# Shaping a nanobody against a vaccinia RNA polymerase subunit

One loop leucine on the 18 kDa subunit of vaccinia virus DNA-directed RNA polymerase offers a binder two holds: a greasy side chain and a backbone open to hydrogen bonding. Our binder, a 122-residue nanobody, starts out using both.

Target sequence: MSSFVTNGYLPVTLEPHELTLDIKTNIRNAVYKTYLHREISGKMAKKIEIREDVELPLGEIVNNSVVINVPCVITYAYYHVGDIVRGTLNIEDESNVTIQCGDLICKLSRDSGTVSFSDSKYCFFRNGNAYDNGSEVTAVLMEAQQGIESSFVFLANIVDS

Starting nanobody: QVQLVETGGGLVQPGGSLRLSCTASGFTSSNSYEYWVRQAPGKGLEWLSGISERTGGKSYARSVKGRFTISRDNAKNTLYLQMNSLQPDDTAVYFCVKLEFGIGIFNIHQYWGQGTQVTVSS

This is the structural model for those sequences.
């Protein structure tokens, strides 16, 4: 996992009821709710710091809401193709095999191995090795996929120890 | 010495009209958003209408759209709310609010007027 820090403007929307009391807190909460720990365009904001040294742009009125572009220092994290990760193998069926690695979901393609069902449990077979459903496995990231809300998604292959 | 002073409240019959005024003084920035909020007896605060000082963009709550009109006289530094077709449900204390934007989020200031009473009653 790699990270970088950047300056940027994060647009937030305040609803009418958020314009009556405690507006600074409502702006801060809107920034965190909208962006913190969310996968957007291949990266995830792990830390957001609202800047004190830059003028806050005047809000735009859209319908009954105010849109404010909040100046922030943002720490982003992301994964690369070729990264090695460890996670929990989840075999739902022959076509749905994943590895859960915290904020990363690895999908295993059909070409990467074979699923078997025996003694009321699933196993994933690859290159002469068997991996039990629910076991911890190591994988290499092959290709970025569209993320899901709070998770990165990559195509991956299990790698042997 | 930042002040907002509302005037123009009073007693009016159903179907009547009032114009509220809010005169601002002591402000040094033109980067602001000005709006009207009301509080009916026993109710919470309700945002009604806002105007961006810089762009002139206006918006209205559904409950007042078509009946209320927000406007501004920059020369007099005065915000207006023209209220038409008033009904008993419009009875409330009406506040003008000015949101000023400065450098950084900690330089955002929300200023409230003292409020003006509007009573709609036969």
């Amino acid at each position: 996992m790699s990270s970088f820090v950047t300056n940027g403007y994060l647009p937030v929307t305040l609803e009418p009821h958020e314009l009556t009391l405690d507006i600074k807190t409502n702006i801060r909460n809107a920034v965190y709710k909208t962006y913190l720990h969310r996968e957007i365009s291949g990266k995830m904001a792990k830390k957001i710091e609202i800047r004190e040294d830059v003028e806050l742009p005047l809000g735009e009125i859209v319908n009954n809401s105010v849109v404010i572009n909040v100046p922030c220092v943002i720490t982003y994290a992301y994964y690369h193709v070729g990264d090695i990760v460890r996670g929990t193998l989840n075999i739902e069926d022959e076509s749905n095999v994943t590895i859960q690695c915290g904020d990363l979901i690895c999908k295993l393609s059909r070409d990467s191995g074979t699923v078997s069902f025996s003694d009321s449990k699933y196993c994933f077979f690859r290159n002469g090795n068997a991996y039990d459903n629910g076991s911890e496995v190591t994988a290499v990231l092959m290709e970025a996929q569209q993320g899901i809300e709070s998770s990165f998604v990559f195509l991956a292959n299990i790698v042997d120890s | 010495q930042v002040q907002l002073v509302e005037t123009g409240g009073g007693l009016v019959q159903p179907g009547g009209s009032l114009r509220l005024s809010c005169t601002a003084s002591g402000f040094t920035s033109s980067n602001s958003y000005e709006y009207w909020v009301r509080q009916a007896p026993g109710k919470g605060l309700e945002w009604l209408s806002g105007i961006s000082e810089r762009t002139g963009g206006k918006s209205y709550a559904r409950s007042v759209k078509g009946r209320f009109t927000i406007s501004r006289d920059n020369a007099k530094n005065t915000l207006y709310l023209q209220m038409n077709s008033l009904q008993p449900d419009d009875t409330a204390v009406y506040f003008c609010v000015k949101l000023e934007f400065g450098i950084g989020i900690f330089n955002i200031h929300q200023y409230w007027g003292q409020g003006t009473q509007v009573t709609v009653s036969s």

That leucine is the target's L56, in an acidic loop spanning R51 to L58. The nanobody's CDR3 loop follows this stretch, while CDR1 and the framework also reach neighbouring helices and strands. Numbering is sequential along each chain, with no antibody scheme.

All structures and binding effects here are computed estimates that still need experimental testing. Each variant changes the nanobody and is compared with the parent sequence, the best design so far.

## The target's strands and loop

Do S32M, Y33V and S59K render the binder less effective at binding the target?

Result: Yes, far less effective, by prediction. In the parent, binder Y33 rests on the target's I61 and V66, while S32 and S59 make only glancing contact. Valine may cover that patch poorly, but there is no reliable pose to check.

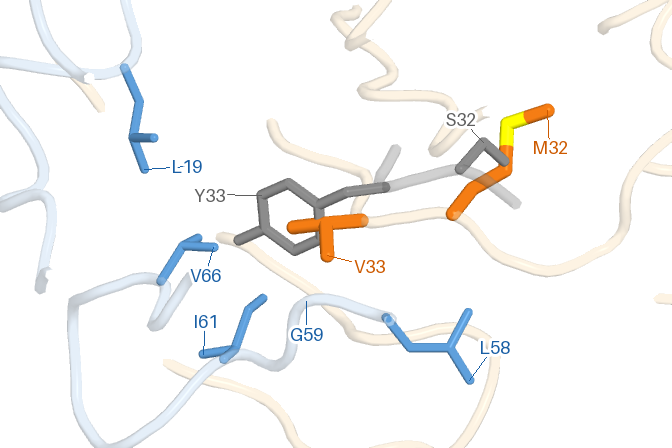
Y33V and S32M near target L58, I61 and V66, with old side chains gray, new ones orange and target residues blue. Throughout, dashed lines are the polar contacts of just the one model drawn; the discussion ignores those that don't recur across predictions.

Do F101Y and I103F, both in CDR3, impair binding?

Result: No; predicted binding is left about intact. Binder Y101 still meets target L56 and I68, trading L58 for G59, and F103 keeps V54 and E55. Either aromatic ring seems acceptable at 101. The parent sequence stays.

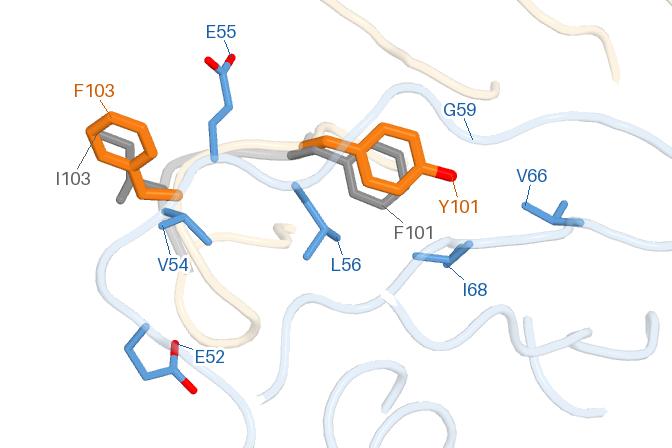
F101Y and I103F beside target V54, E55, L56 and I68.

Would Y33P, Y35L and R54W help or hurt the interaction?

Result: Hurt, the prediction says. The parent's Y33 covers target I61 and V66, Y35 hydrogen-bonds to the L19 backbone, and R54 leans on L58. Leucine's side chain cannot make that bond, though without a trustworthy pose the cause is uncertain.

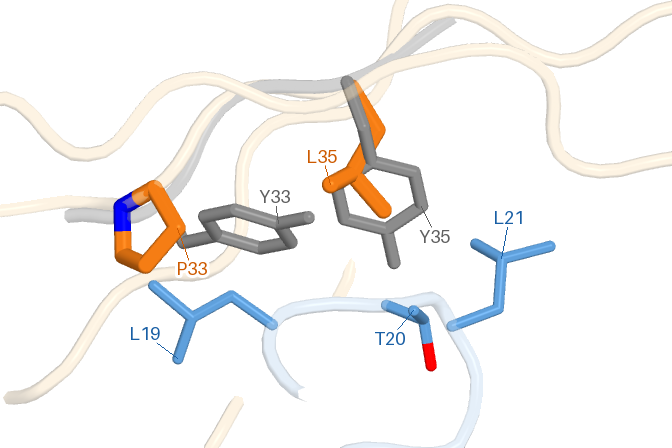
Y33P and Y35L near target L19, T20 and L21, with the old binder overlaid on the new pose.

## CDR3 between helix and loop

What is the impact of I105L and I108V on binding strength?

Result: Predicted strength increases greatly. Binder L105 keeps isoleucine's contacts with target I27 and I50 and adds K24 and R28. The backbones of L105 and F106 now hydrogen-bond to target E52, while V108 loses its backbone bond to K24 and only grazes the surface. Together the changes may seat CDR3 better, and both enter the parent sequence.

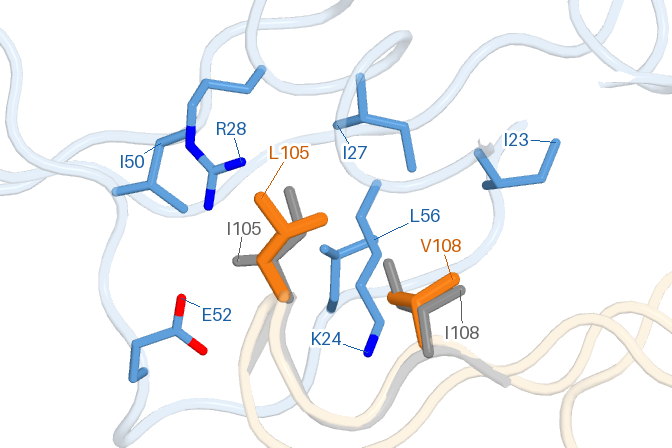
I105L and I108V among target K24, I27, R28, I50 and E52.

Do S52I, I103P and F106S make the binder less effective?

Result: No, slightly more effective in the model. Binder S106 gives up a backbone bond to target K24 but adds a side-chain hydrogen bond to E52, a natural partner for a hydroxyl. P103 retains target D53 and may stiffen CDR3, while I52 in CDR2 stays against I61. All three are carried forward.

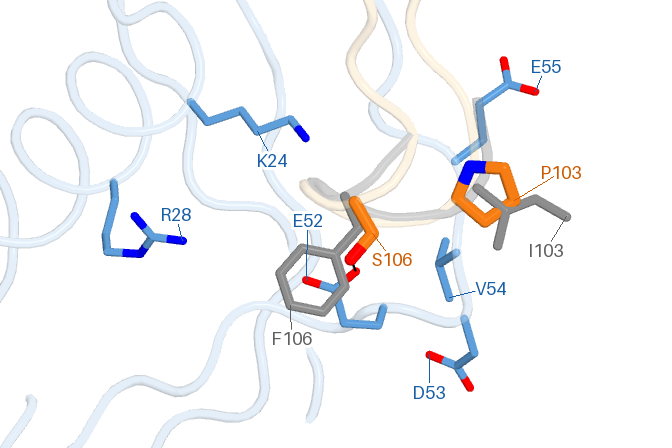
I103P and F106S beside target K24, E52, D53 and V54.

## Along the acidic loop and nearby helices

Do N31V and K58F impair binding?

Result: Yes, predicted binding is impaired. Binder N31, in CDR1, hydrogen-bonds to target E55 and the L56 backbone; nonpolar valine simply rests on L58. Binder position 58 skims target I61 either way, so the lost bonds are a plausible cause.

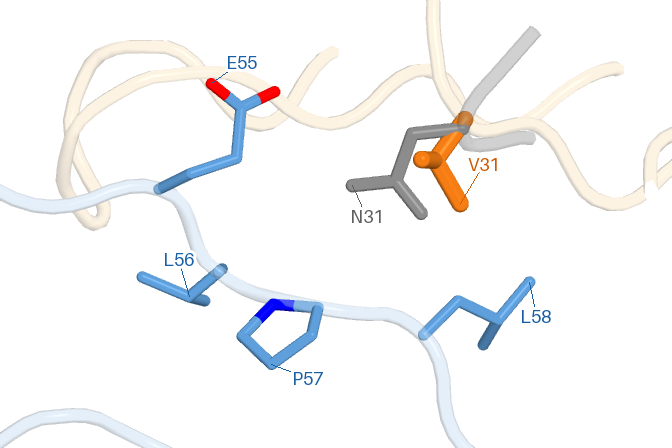
N31V beside target E55, L56, P57 and L58.

Would G102Y, S106W and Q110L help or hurt?

Result: Hurt, and badly, by prediction. Binder W106 spreads over target residues including K24, I27 and L56, but Y102 finds no lasting partner and L110 loses glutamine's bond to the L19 backbone. The nanobody shifts, and its N31 lets go of E55 and L56. The added bulk may displace the loop contacts.

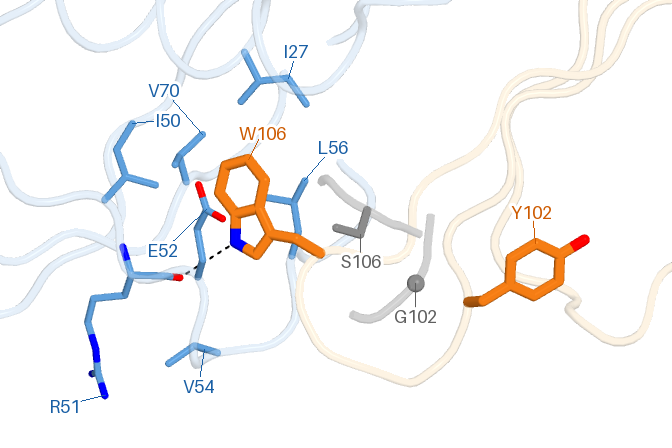
S106W and G102Y near target I27, I50, E52 and L56, with the old binder overlaid on the new pose.

How do S29L and Q110E affect binding strength?

Result: Computed strength increases slightly. Binder position 29 has no stable contact before or after, and E110 loses glutamine's hold on target L19 and I23. Elsewhere, binder N31 gains a bond to the target's L58 backbone, and I52 reaches L58 too. These mixed shifts don't clearly explain the gain. Both changes join the parent sequence.

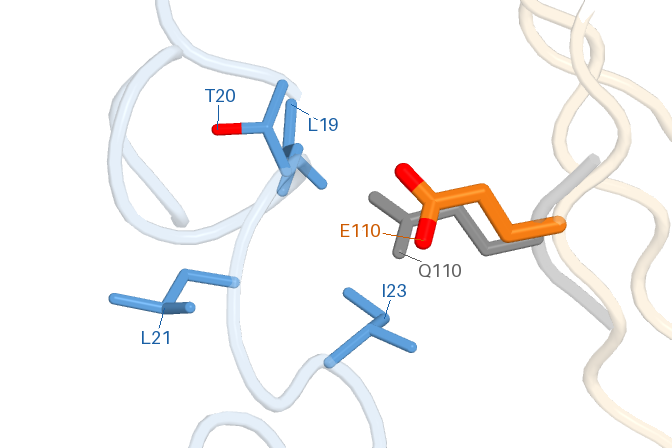
Q110E near target L19, T20, L21 and I23.

Do N31Y, G104R and S106R render the binder less effective?

Result: Yes, far less effective, as modelled. No dependable pose emerges. Arginine looks attractive beside an acidic loop, but all three parent residues already hydrogen-bond there, with G104 pairing backbone to backbone with target V54. Larger side chains may obstruct that close approach.

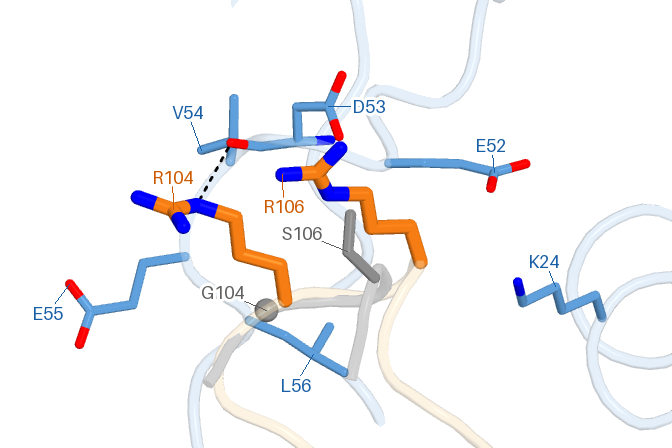
G104R and S106R along target E52 to L56, with the old binder overlaid on the new pose.

Do N31I, L99I and P103L impair binding?

Result: Yes, binding is predicted to suffer. Binder I99 adds target I23, and L103 trades D53 for E55. I31 touches target E55 and L58 without asparagine's hydrogen bonds, and binder R54 loses its salt bridge to E55. Greasy contact appears a poor substitute for these polar links.

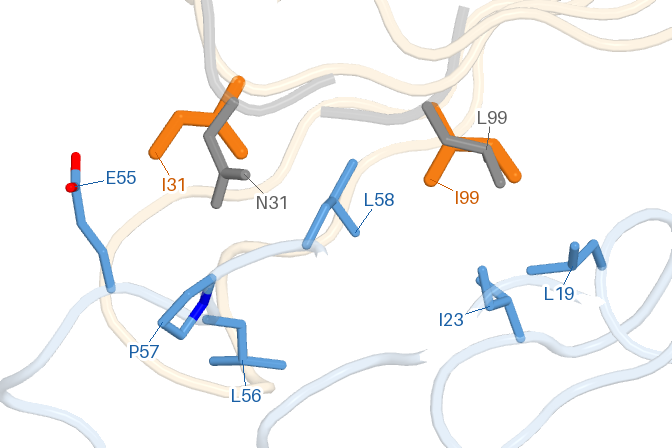
N31I and L99I near target L19, I23, E55 and L58.

## The hydrophobic patches

Would F101I and L105Y help or hurt the interaction?

Result: Hurt, according to the model. Binder I101 gains target I23 but loses I68. Y105 keeps its backbone bond to E52 yet leaves I27, R28 and I50, and the pose moves. Both positions seem sensitive to side-chain shape.

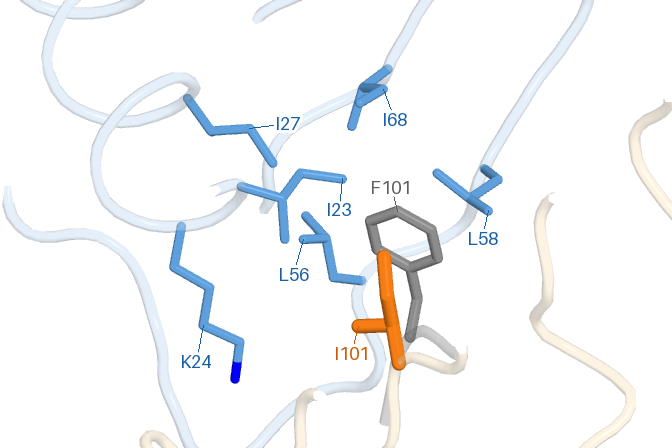
F101I among target I23, L56, L58 and I68.

What do Y33I and K58I do to binding strength?

Result: Predicted strength decreases. Binder I33 keeps target V66 but swaps L19 for L58, while binder I58 stays peripheral. N31 also loses its bonds to target E55 and the L58 backbone, suggesting that CDR1 sits less well.

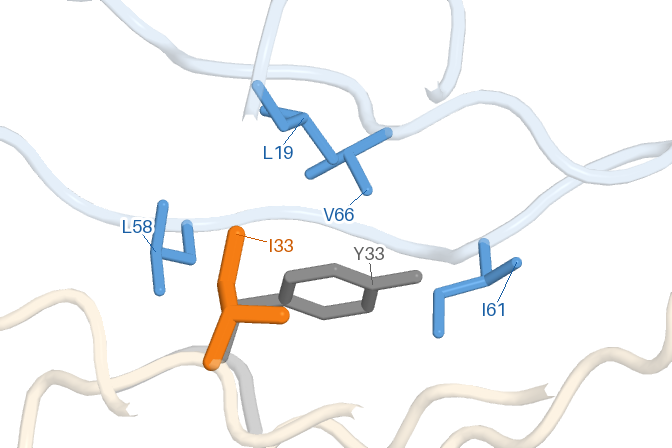
Y33I near target L19, L58, I61 and V66.

Do Y35V and G57F make the binder less effective?

Result: Yes, less effective, by prediction. Binder position 35 makes little contact either way. In CDR2, F57 covers target L19, I61 and N64 to V66, where glycine only brushes I61. But the pose shifts, separating binder Y33 from V66 and W47 from P16. The new patch may come at the expense of existing ones.

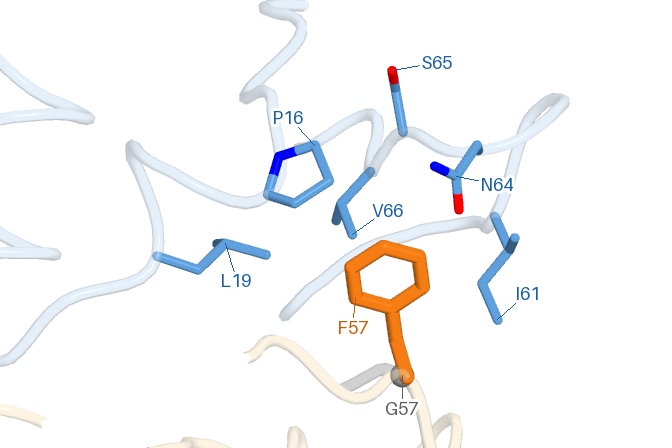
G57F near target L19, I61, N64 and V66, with the old binder overlaid on the new pose.

Do Y33F and L105I impair binding?

Result: Yes, computed binding is impaired. Both positions keep their target partners, and I105 even adds K24, so local contacts don't explain it. Nearby, binder F101 loses target L56 and P103 loses V54, perhaps reflecting a subtly reseated CDR3.

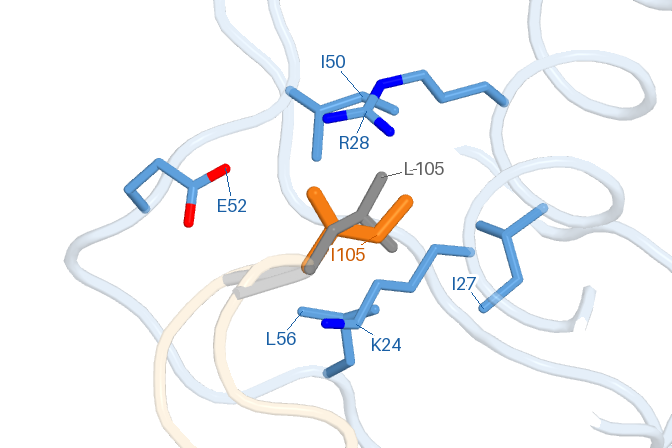
L105I among target K24, I27, R28 and I50.

## The loop backbone and its surroundings

Would S59W, P103H and G104K help or hurt?

Result: They are predicted to hurt greatly. Binder W59 spreads across target P16, I61, N64 and V66. K104 loses glycine's backbone pairing with V54, and H103 pairs with L56 instead. The nanobody shifts and its N31 loses E55 and L56, suggesting that the loops have slipped out of alignment.

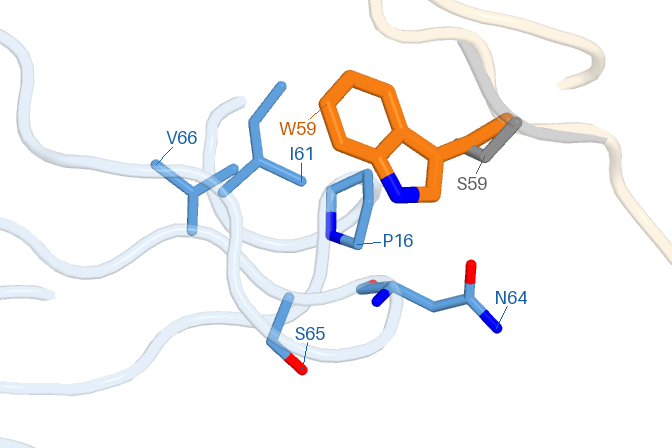
S59W near target P16, I61, N64 and V66, with the old binder overlaid on the new pose.

What is the impact of N31S, G104F and S106N on binding strength?

Result: Predicted strength decreases sharply. The parent residues all hydrogen-bond along the target's acidic loop. Positions 31 and 106 remain polar, but phenylalanine may crowd the pairing with target V54. With no credible pose, that remains a guess.

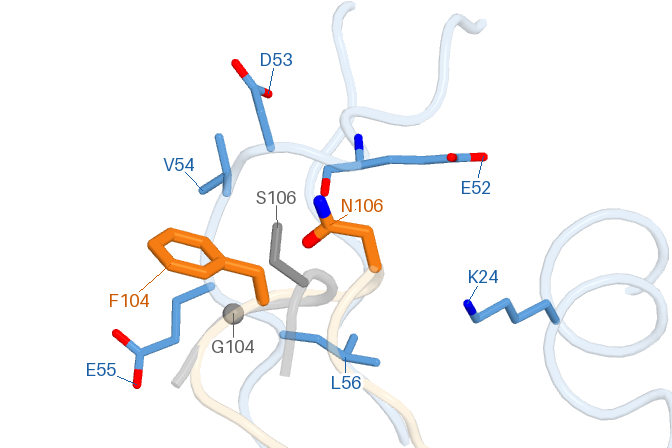
G104F and S106N along target E52 to L56, with the old binder overlaid on the new pose.

Do N31K, G102Y and L105W render the binder less effective?

Result: Yes, far less effective in the prediction. The parent's N31 bonds to the target loop, G102 skims it, and L105 nestles against I27, R28 and I50. Enlarging all three plausibly overfills the interface, although the model settles on no reliable arrangement.

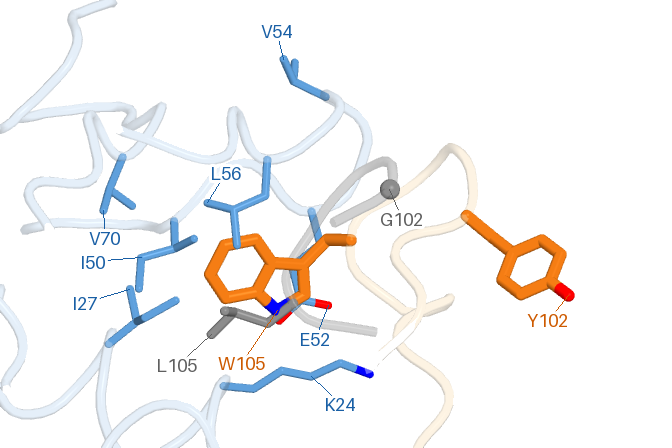
L105W and G102Y near target I27, I50, E52 and V54.

## What this target wants from a binder

The best design combines S29L, S52I, I103P, I105L, F106S, I108V and Q110E. It is predicted to bind far better than the start, with moderate confidence in the modelled interface.

Final sequence: QVQLVETGGGLVQPGGSLRLSCTASGFTLSNSYEYWVRQAPGKGLEWLSGIIERTGGKSYARSVKGRFTISRDNAKNTLYLQMNSLQPDDTAVYFCVKLEFGPGLSNVHEYWGQGTQVTVSS

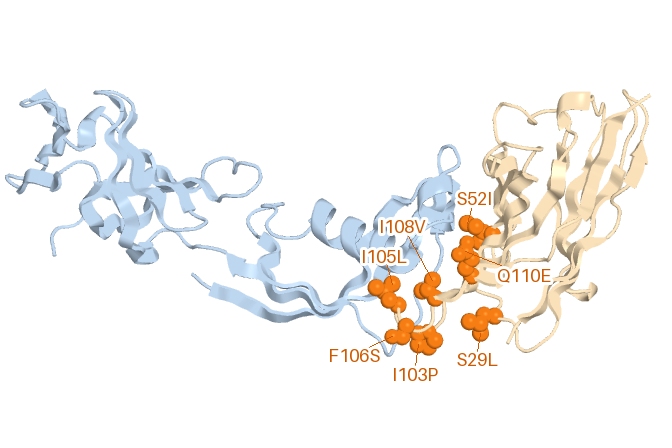
The final complex, with the target pale blue, the binder pale orange and side chains that differ from the start as orange spheres.

The predictions favor a binder that follows the acidic loop closely through hydrogen bonds. Binder N31 bonds to target E55 and the L56 and L58 backbones, G104 pairs with V54, and S106 bonds to E52. R54 adds a salt bridge to E55.

Around this polar seam, they favor well-fitted hydrophobic side chains: leucine at binder position 105 against target I27, R28 and I50, an aromatic ring at 101 against L56 and I68, and tyrosine at 33 over L19 and V66. Binder W47, I52 and V108 extend the packing. Since every variant combines changes, these individual preferences are inferences.

The predictions argue against replacing the binder's N31 or Y33, putting large side chains on G102 or G104, or placing an aromatic ring at 105. Bulky additions at 57, 59 and 106 collect new contacts, yet those variants shift and fare worse. On this surface, preserving the alignment along the loop appears to matter more than covering extra area.